# Mutating a minibinder against a thioesterase-domain protein

The starting design is a helical minibinder of 90 residues, modelled against a secreted protein containing a thioesterase superfamily domain.

Target sequence: MSRSEQPASPRRRAKPGASAQASAASPAASDSAATPLLFTASLAVRWRDLDAFNHVNNSVFLTYLEEARLQWLKDVPGPWFDAHAMPVLAASTLNYRRPIEWPASLHVELRCIRLGSSSVALAHRIFDAGDATHLYCDGEVTLVWMDPASGRSVALPEAIRSACAT

Starting design: GKELSAEEKLEILLQKLKRAIEEGDVKKAFEVHEKFIAFLSSHSRKEYEKSGYFFEFMFAFVFFVYKNVKDKEEAEKLISEQFDLYNKNQ

Predicted structure:
Amino acid sequence: MSRSEQPASPRRRAKPGASAQASAASPAASDSAATPLLFTASLAVRWRDLDAFNHVNNSVFLTYLEEARLQWLKDVPGPWFDAHAMPVLAASTLNYRRPIEWPASLHVELRCIRLGSSSVALAHRIFDAGDATHLYCDGEVTLVWMDPASGRSVALPEAIRSACAT
Amino acid sequence: GKELSAEEKLEILLQKLKRAIEEGDVKKAFEVHEKFIAFLSSHSRKEYEKSGYFFEFMFAFVFFVYKNVKDKEEAEKLISEQFDLYNKNQ
């Protein structure tokens, strides 16, 4: 089952065999702390992003995340798309930790936590630019490269695989 | 009277494209794309690549064309125009 909608796993493959002895018992605690930083985007909150309570609407967090990913992609050395291989957002998970008020400046950190044949999963953290301990949101998104003509997934561009292999 | 920035022009074009696609207004989607082509012809790549709107528009149009234009050769011709302009404006 996919990650975003099917959280109840230890990923178990080493069953039973392995029973997975060491692997099943291992916590996933190393996912974010050990993962190298891929990119940090800087964004400003716009007045138009707010609801009537001076809080950024939850749907706008997806817009901030999309802009952060596109800022990263623009900086990837080499070709990261063509007419037959384009990124599509396949899944998003967001945990809203604190409301964002105006005015605010945001940092969005991205880390590549899984690298598949046609996909990448990016962990994200949105926090205050003036205080990295003031976390607004965390979670992950999954991008898949697809051929628009066939509607099927395709291999990641080499530029993306290289950028994420650090 | 202020002139709209490249980013503001792109945001407007993108909103119009998304609305046309959502409404199934194929003719309008192509009309919006013609304006996008004119925008690419009149702006440098440096001006319009600063935001995600350019890429978002370009990718949305490619998926739209393959969904709505059955002749593969015609679809590829429509799509290549924007990629040709993008590549030439380096």
């Amino acid at each position: 089952m996919s990650r975003s909608e099917q959280p109840a796993s230890p990923r178990r493959r080493a069953k039973p065999g392995a029973s997975a002895q060491a692997s099943a018992a291992s916590p996933a605690a190393s996912d974010s702390a050990a993962t190298p930083l891929l990119f940090t985007a800087s964004l400003a909150v716009r007045w138009r992003d707010l609801d009537a309570f001076n809080h950024v609407n939850n749907s706008v967090f997806l817009t901030y995340l999309e802009e952060a990913r596109l800022q990263w992609l623009k900086d990837v050395p080499g070709p990261w798309f063509d007419a037959h291989a384009m990124p599509v957002l396949a899944a998003s998970t967001l945990n809203y930790r604190r409301p964002i008020e105006w005015p605010a400046s945001l940092h969005v950190e991205l880390r590549c936590i899984r690298l598949g044949s046609s996909s990448v999963a990016l962990a994200h953290r949105i926090f205050d630019a003036g205080d990295a301990t003031h976390l607004y949101c965390d979670g992950e998104v999954t991008l898949v490269w697809m051929d628009p003509a066939s509607g099927r997934s395709v291999a990641l561009p080499e530029a993306i695989r290289s950028a994420c292999a650090t | 009277g202020k002139e709209l920035s490249a980013e503001e022009k792109l945001e407007i074009l993108l909103q119009k494209l998304k609305r046309a696609i959502e409404e199934g207004d194929v003719k309008k989607a192509f009309e919006v794309h013609e304006k996008f082509i004119a925008f690419l012809s009149s702006h440098s790549r440096k001006e319009y690549e600063k935001s995600g709107y350019f890429f978002e528009f370009m990718f949305a149009f490619v998926f739209f064309v393959y969904k709505n234009v059955k002749d593969k050769e015609e679809a590829e011709k429509l799509i290549s125009e924007q990629f040709d302009l993008y590549n030439k404006n380096q």

The binder rests mainly on its fourth helix. Its Phe55, Met58 and Phe59 gather around a target loop bearing Trp80 and Phe81, while its Val62, Phe63 and Tyr66 cover a surface formed by target Met86, Val88, Pro148 and Ala149. Binder Glu56 lies near target Glu66, and the fifth helix adds Phe83 and Tyr86 against target Phe81.

All structures and binding outcomes here are computed, not measured. Each round mutates the baseline, meaning the best design so far, and is compared with it.

## Round 1: Val62Phe + Phe83Tyr

Val62Phe + Phe83Tyr underperforms the starting design in silico by a wide margin and is discarded. Binder Val62 originally sits against target Met86 and Pro148, and binder Phe83 against target Phe81, Ala83 and Met86. The variant cannot be placed reliably, so its contacts are unknown. Extra bulk around target Met86 may be the problem, but neither mutation can be singled out.

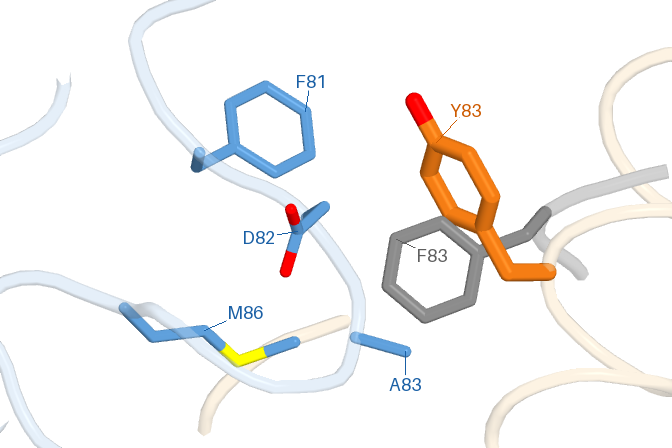
Phe83Tyr laid onto the earlier design's pose, with the old side chain gray, the new one orange, and target Phe81, Asp82, Ala83 and Met86 blue. Throughout, dashed lines are the polar contacts of just the one model drawn; the text goes by what most predictions agree on, which may be fewer bonds.

## Round 2: Gly52Thr + Lys67Arg

Gly52Thr + Lys67Arg outperforms the baseline in silico, and both mutations are carried forward. In the binder's fourth helix, Gly52 only grazes target Glu67 and Leu70, whereas threonine settles against Leu70 and Gln71 on that target helix. Binder Phe83 also gains contact with target Asp82. Binder position 67 has no lasting contact before or after, so threonine filling a gap is the likelier explanation, though it is not tested alone.

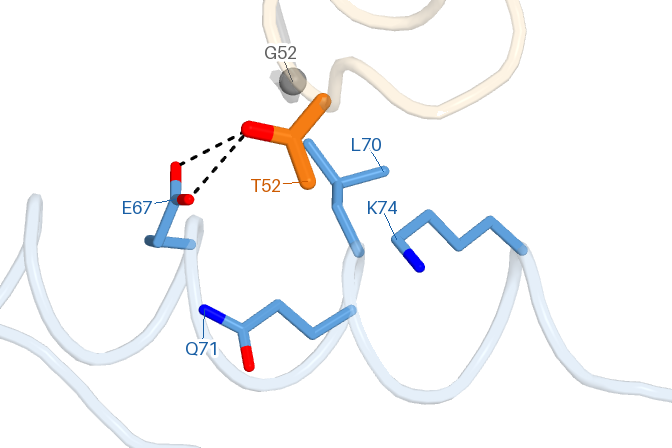
Gly52Thr beside target Glu67, Leu70, Gln71 and Lys74.

## Round 3: Phe59Val + Phe63Tyr

With Phe59Val + Phe63Tyr, the design greatly underperforms in silico, and the baseline stands. Binder Phe59 spans target Trp80, Phe81, Met86 and Pro87, but valine reaches only Met86. Binder Tyr63 keeps target Pro148 while losing Met86 and Val88. Salt bridges that the baseline's Glu11 makes with target Arg46 and Arg48 also disappear. Gains elsewhere apparently cannot offset these losses.

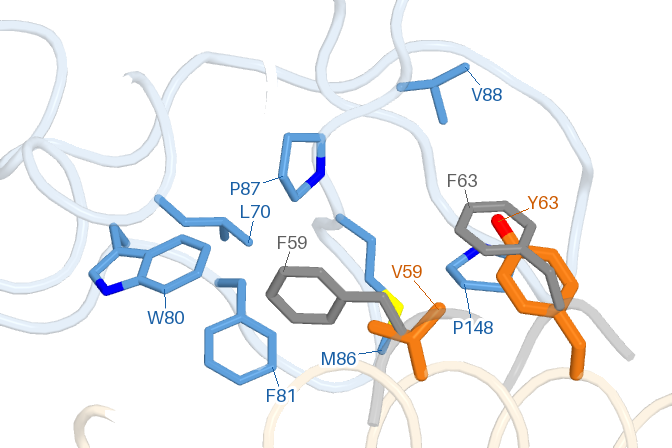
Phe59Val + Phe63Tyr among target Trp80, Phe81, Met86, Pro87, Val88 and Pro148.

## Round 4: Lys72Trp + Glu76Arg + Ile79Val

The combination Lys72Trp + Glu76Arg + Ile79Val underperforms in silico and is dropped. All lie in the binder's fifth helix. Tryptophan rests against target Ala149, which lysine only brushed, but Arg76 and Val79 give up faint contacts with target His84 and Ala83, respectively. Such small changes do not clearly explain the decline.

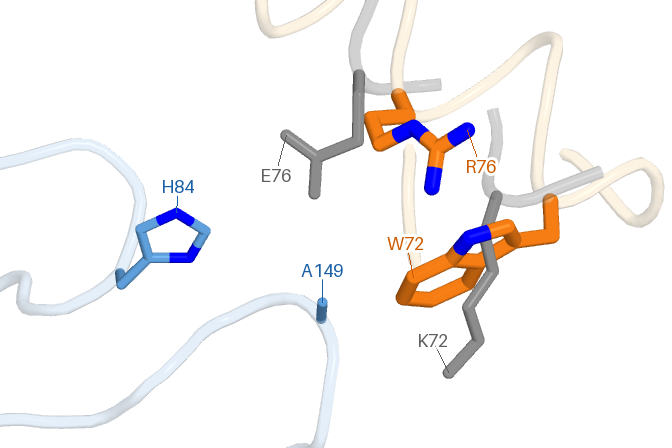
Lys72Trp + Glu76Arg near target His84 and Ala149.

## Round 5: Glu49Ala + Glu56Asp + Tyr66Phe

In silico, Glu49Ala + Glu56Asp + Tyr66Phe roughly matches the baseline, which is retained. Binder position 49 still skims target Lys74, and binder Asp56 still puts a negative charge near target Glu66. Binder Phe66 covers target Pro148 and Ala149 as tyrosine did, suggesting that the hydroxyl is dispensable. Binder Glu11 loses its bridge to target Arg46 without evident net cost.

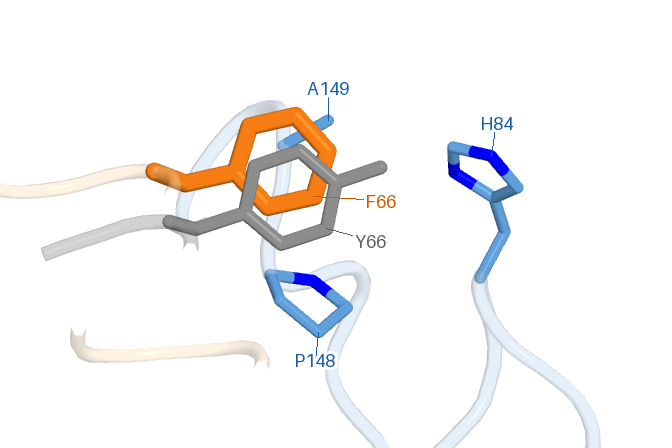
Tyr66Phe with target His84, Pro148 and Ala149.

## Round 6: Glu11Tyr + Phe83Ile

Glu11Tyr + Phe83Ile heavily underperforms in silico and is set aside. In the binder's first helix, neutral tyrosine cannot replace the salt bridges from Glu11 to target Arg46 and Arg48. Binder Ile83 retains target Ala83 and Met86 but no longer reaches Phe81 or Asp82. Lost charge pairing, lost aromatic packing or both could be responsible.

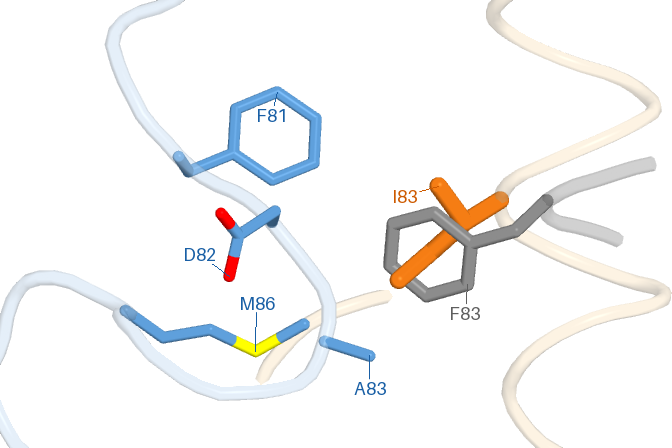
Phe83Ile beside target Phe81, Asp82, Ala83 and Met86.

## Round 7: Glu56Pro + Phe63Gly

The variant carrying Glu56Pro + Phe63Gly underperforms severely in silico and is not kept. In the baseline, binder Glu56 touches target Glu66 and Leu70, and binder Phe63 covers target Met86, Val88 and Pro148. No dependable arrangement emerges for the variant. Proline and glycine both tend to destabilize helices, and glycine also removes a large hydrophobic side chain, so the main contact helix may be compromised.

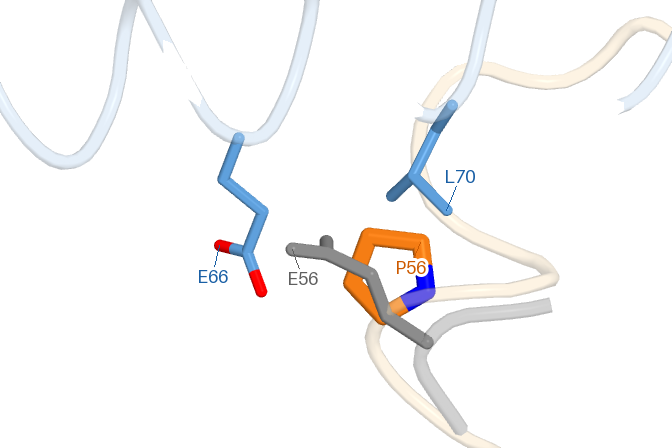
Glu56Pro with target Glu66 and Leu70.

## Round 8: Glu11Ser + Val62Lys

Glu11Ser + Val62Lys underperforms in silico by a large margin, leaving the baseline unchanged. The variant's placement is too uncertain to show contacts. Serine lacks the charge that pairs binder Glu11 with target Arg46 and Arg48, while lysine brings a long, charged chain to where valine met target Met86 and Pro148. Either change could be costly.

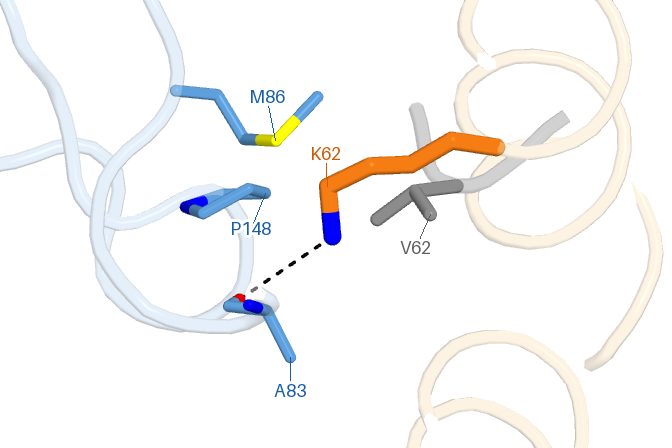
Val62Lys with target Ala83, Met86 and Pro148.

## Round 9: Lys50Ala + Lys72Arg

Lys50Ala + Lys72Arg is about level with the baseline in silico and is not adopted. In a binder loop, Ala50 makes a backbone hydrogen bond to target Lys74, which Lys50 scarcely reached. Binder position 72 still only grazes target Ala149. A new hydrogen bond does not necessarily improve predicted binding.

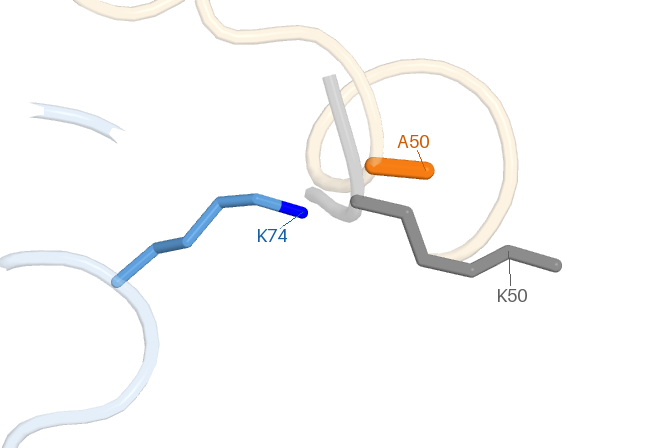
Lys50Ala near target Lys74.

## Round 10: Thr52Lys + Met58Val

After Thr52Lys + Met58Val, the design sharply underperforms in silico, so the baseline stays. Binder Lys52 forms a salt bridge with target Glu67 but abandons threonine's packing against target Leu70 and Gln71. Binder position 58 trades a faint contact with target Phe81 for one with Met86. Binder Glu11 also loses its bridges to target Arg46 and Arg48, suggesting a wider disturbance that outweighs the new charge pair.

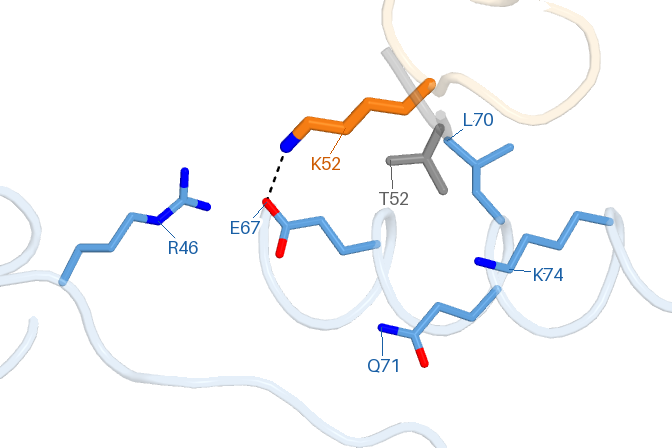
Thr52Lys among target Arg46, Glu67, Leu70, Gln71 and Lys74.

## Round 11: Glu56Arg + Phe59Ile

In silico, Glu56Arg + Phe59Ile outperforms the baseline and replaces it. Where binder Glu56 faced a like charge, arginine forms salt bridges with target Glu66 and Glu67 and still lies against Leu70. Binder Ile59 holds target Phe81, Met86 and Pro87, preserving more of phenylalanine's footprint than valine did, and binder Met58 closes onto target Phe81. Turning repulsion into attraction plausibly drives the gain, although the mutations are not tested separately.

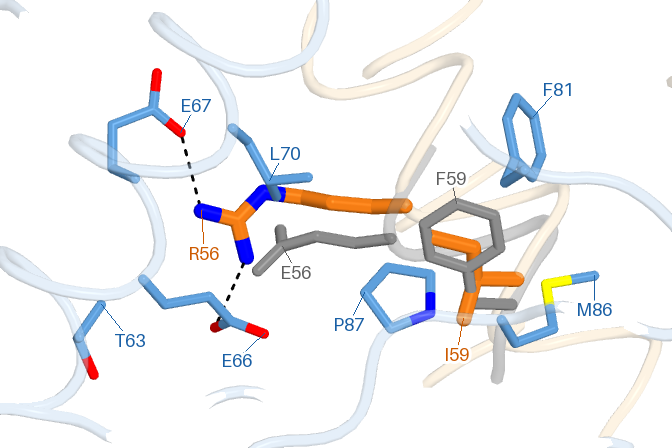
Glu56Arg + Phe59Ile with target Glu66, Glu67, Leu70, Phe81, Met86 and Pro87.

## Round 12: Gln15Glu + Leu40Met + Val62Thr

Adding Gln15Glu + Leu40Met + Val62Thr gives a design that outperforms in silico and becomes the baseline. Binder positions 15 and 40 make no persistent target contact in either form. Binder Thr62, similar in shape to valine, stays against target Met86 and Pro148. Elsewhere, binder Tyr53 gains a hydrogen bond to target Arg46, and binder Ile79 settles against target Ala83. These contacts may help, but cannot be traced to any one mutation.

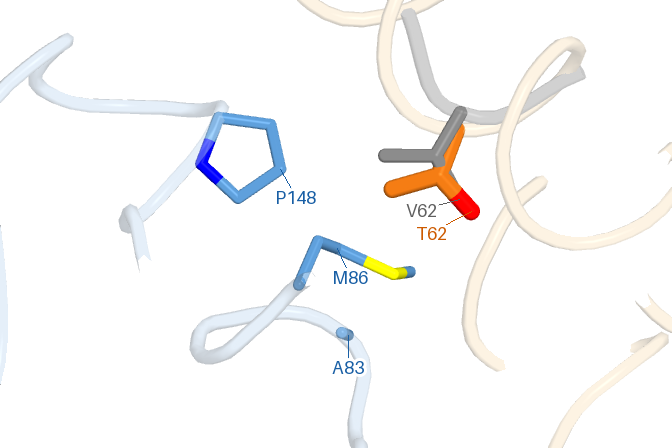
Val62Thr beside target Ala83, Met86 and Pro148.

## Round 13: Glu7Ala + Glu22Gln + Ser80Ala

Glu7Ala + Glu22Gln + Ser80Ala makes little difference in silico and is not carried forward. These positions, in the binder's first and fifth helices, do not consistently touch the target before or after mutation, which fits the neutral result.

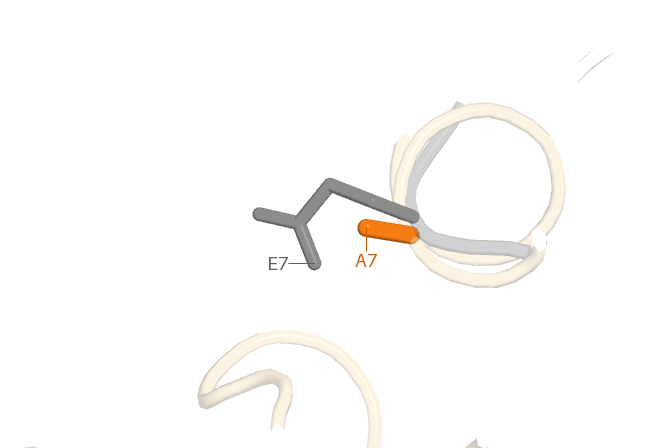
Glu7Ala, with no target residue close enough to draw.

## Round 14: Leu10Phe + Glu23Leu + Tyr48Leu

With Leu10Phe + Glu23Leu + Tyr48Leu, performance in silico is essentially unchanged, and the baseline remains. The mutations alter size or charge in the binder's first and third helices, but neither old nor new side chains steadily engage the target.

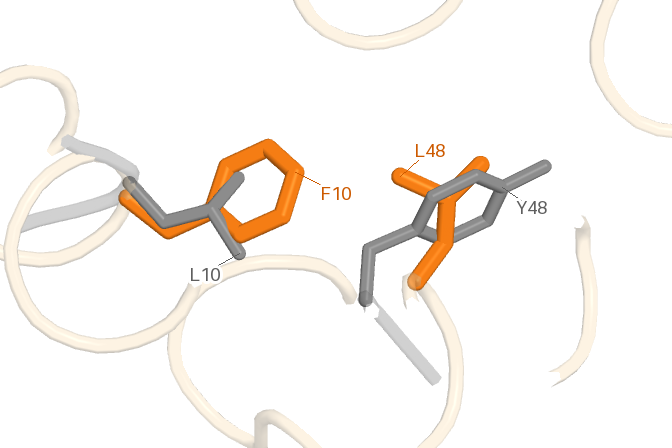
Leu10Phe + Tyr48Leu, with no target residue within drawing range.

## Round 15: Lys2Asn + Glu3Gly + Ile79Val

Lys2Asn + Glu3Gly + Ile79Val performs about on par in silico and is left behind. Binder positions 2 and 3 sit in a loop with no stable target contact, and binder Val79 meets target Ala83 as isoleucine did. This tolerance hints that the other mutations caused the decline in round 4, though the baseline has since changed.

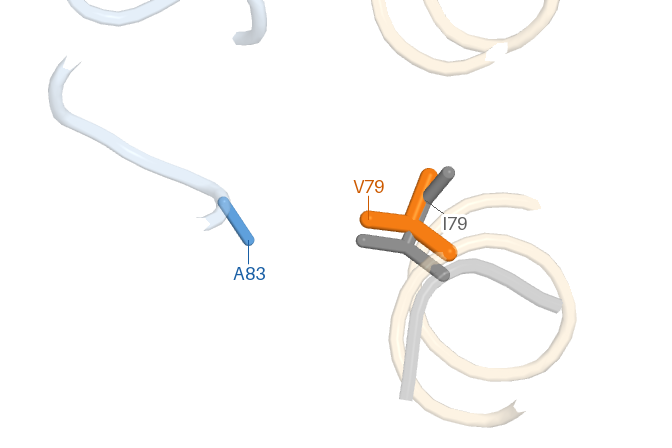
Ile79Val next to target Ala83.

## Round 16: Phe55Leu + Met58Arg + Ile79Met

Phe55Leu + Met58Arg + Ile79Met underperforms in silico and is rejected. Binder Leu55 keeps target Lys74, Trp80 and Phe81, and binder Arg58 still meets Phe81, but binder Met79 only brushes target Ala83. Binder Arg56 loses its bridge to target Glu66, while binder Ile59 and Tyr86 lose contacts that the current baseline makes with target Trp80 and Phe81, respectively. The cost may lie in these neighboring losses.

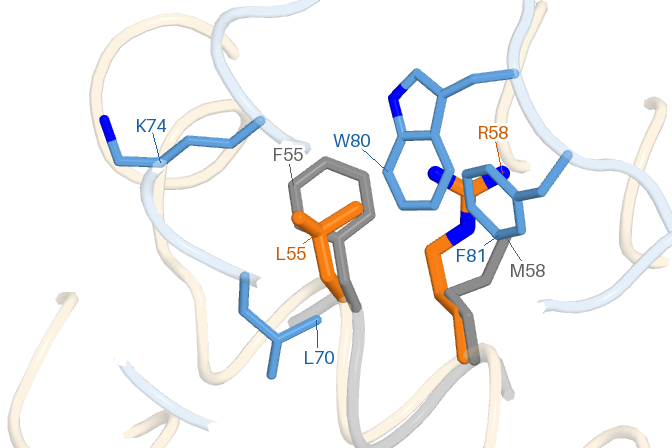
Phe55Leu + Met58Arg with target Leu70, Lys74, Trp80 and Phe81.

## The resulting design

The best design comes from round 12 and far outperforms the start in silico, with a confidently predicted interface. It carries Gln15Glu + Leu40Met + Gly52Thr + Glu56Arg + Phe59Ile + Val62Thr + Lys67Arg.

Final sequence: GKELSAEEKLEILLEKLKRAIEEGDVKKAFEVHEKFIAFMSSHSRKEYEKSTYFFRFMIAFTFFVYRNVKDKEEAEKLISEQFDLYNKNQ

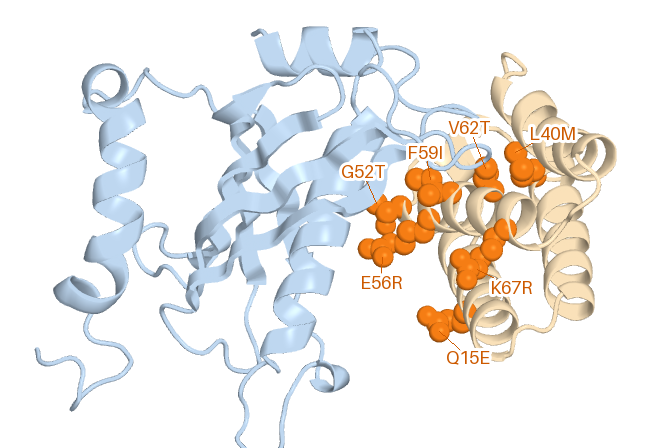
The whole final complex, with the target pale blue, the binder pale orange, and side chains that differ from the start as orange spheres.

## What this target wants from a binder

The predictions favor broad hydrophobic coverage of target Trp80, Phe81, Met86, Pro87, Val88 and Pro148. Binder Phe55, Met58, Ile59, Phe63, Phe83 and Tyr86 supply it, along with an aromatic ring at 66. Binder position 59 accepts isoleucine or phenylalanine, while 62 appears to need a compact residue such as threonine or valine.

Around this core, the favored designs complement the target's charges: binder Arg56 faces target Glu66 and Glu67, and binder Glu11 faces target Arg46 and Arg48. Threonine suits binder position 52, where in the final model it hydrogen-bonds to target Glu67 and rests against Leu70, Gln71 and Lys74.

The predictions disfavor binders with bulky or charged residues at 62, valine at 59, lysine at 52, proline at 56, or the tested replacements for Glu11, Phe63 and Phe83. Because every mutation is tested alongside others, these preferences remain inferences. Overall, the predictions favor adding contacts while keeping the existing packing and charge pairs largely intact.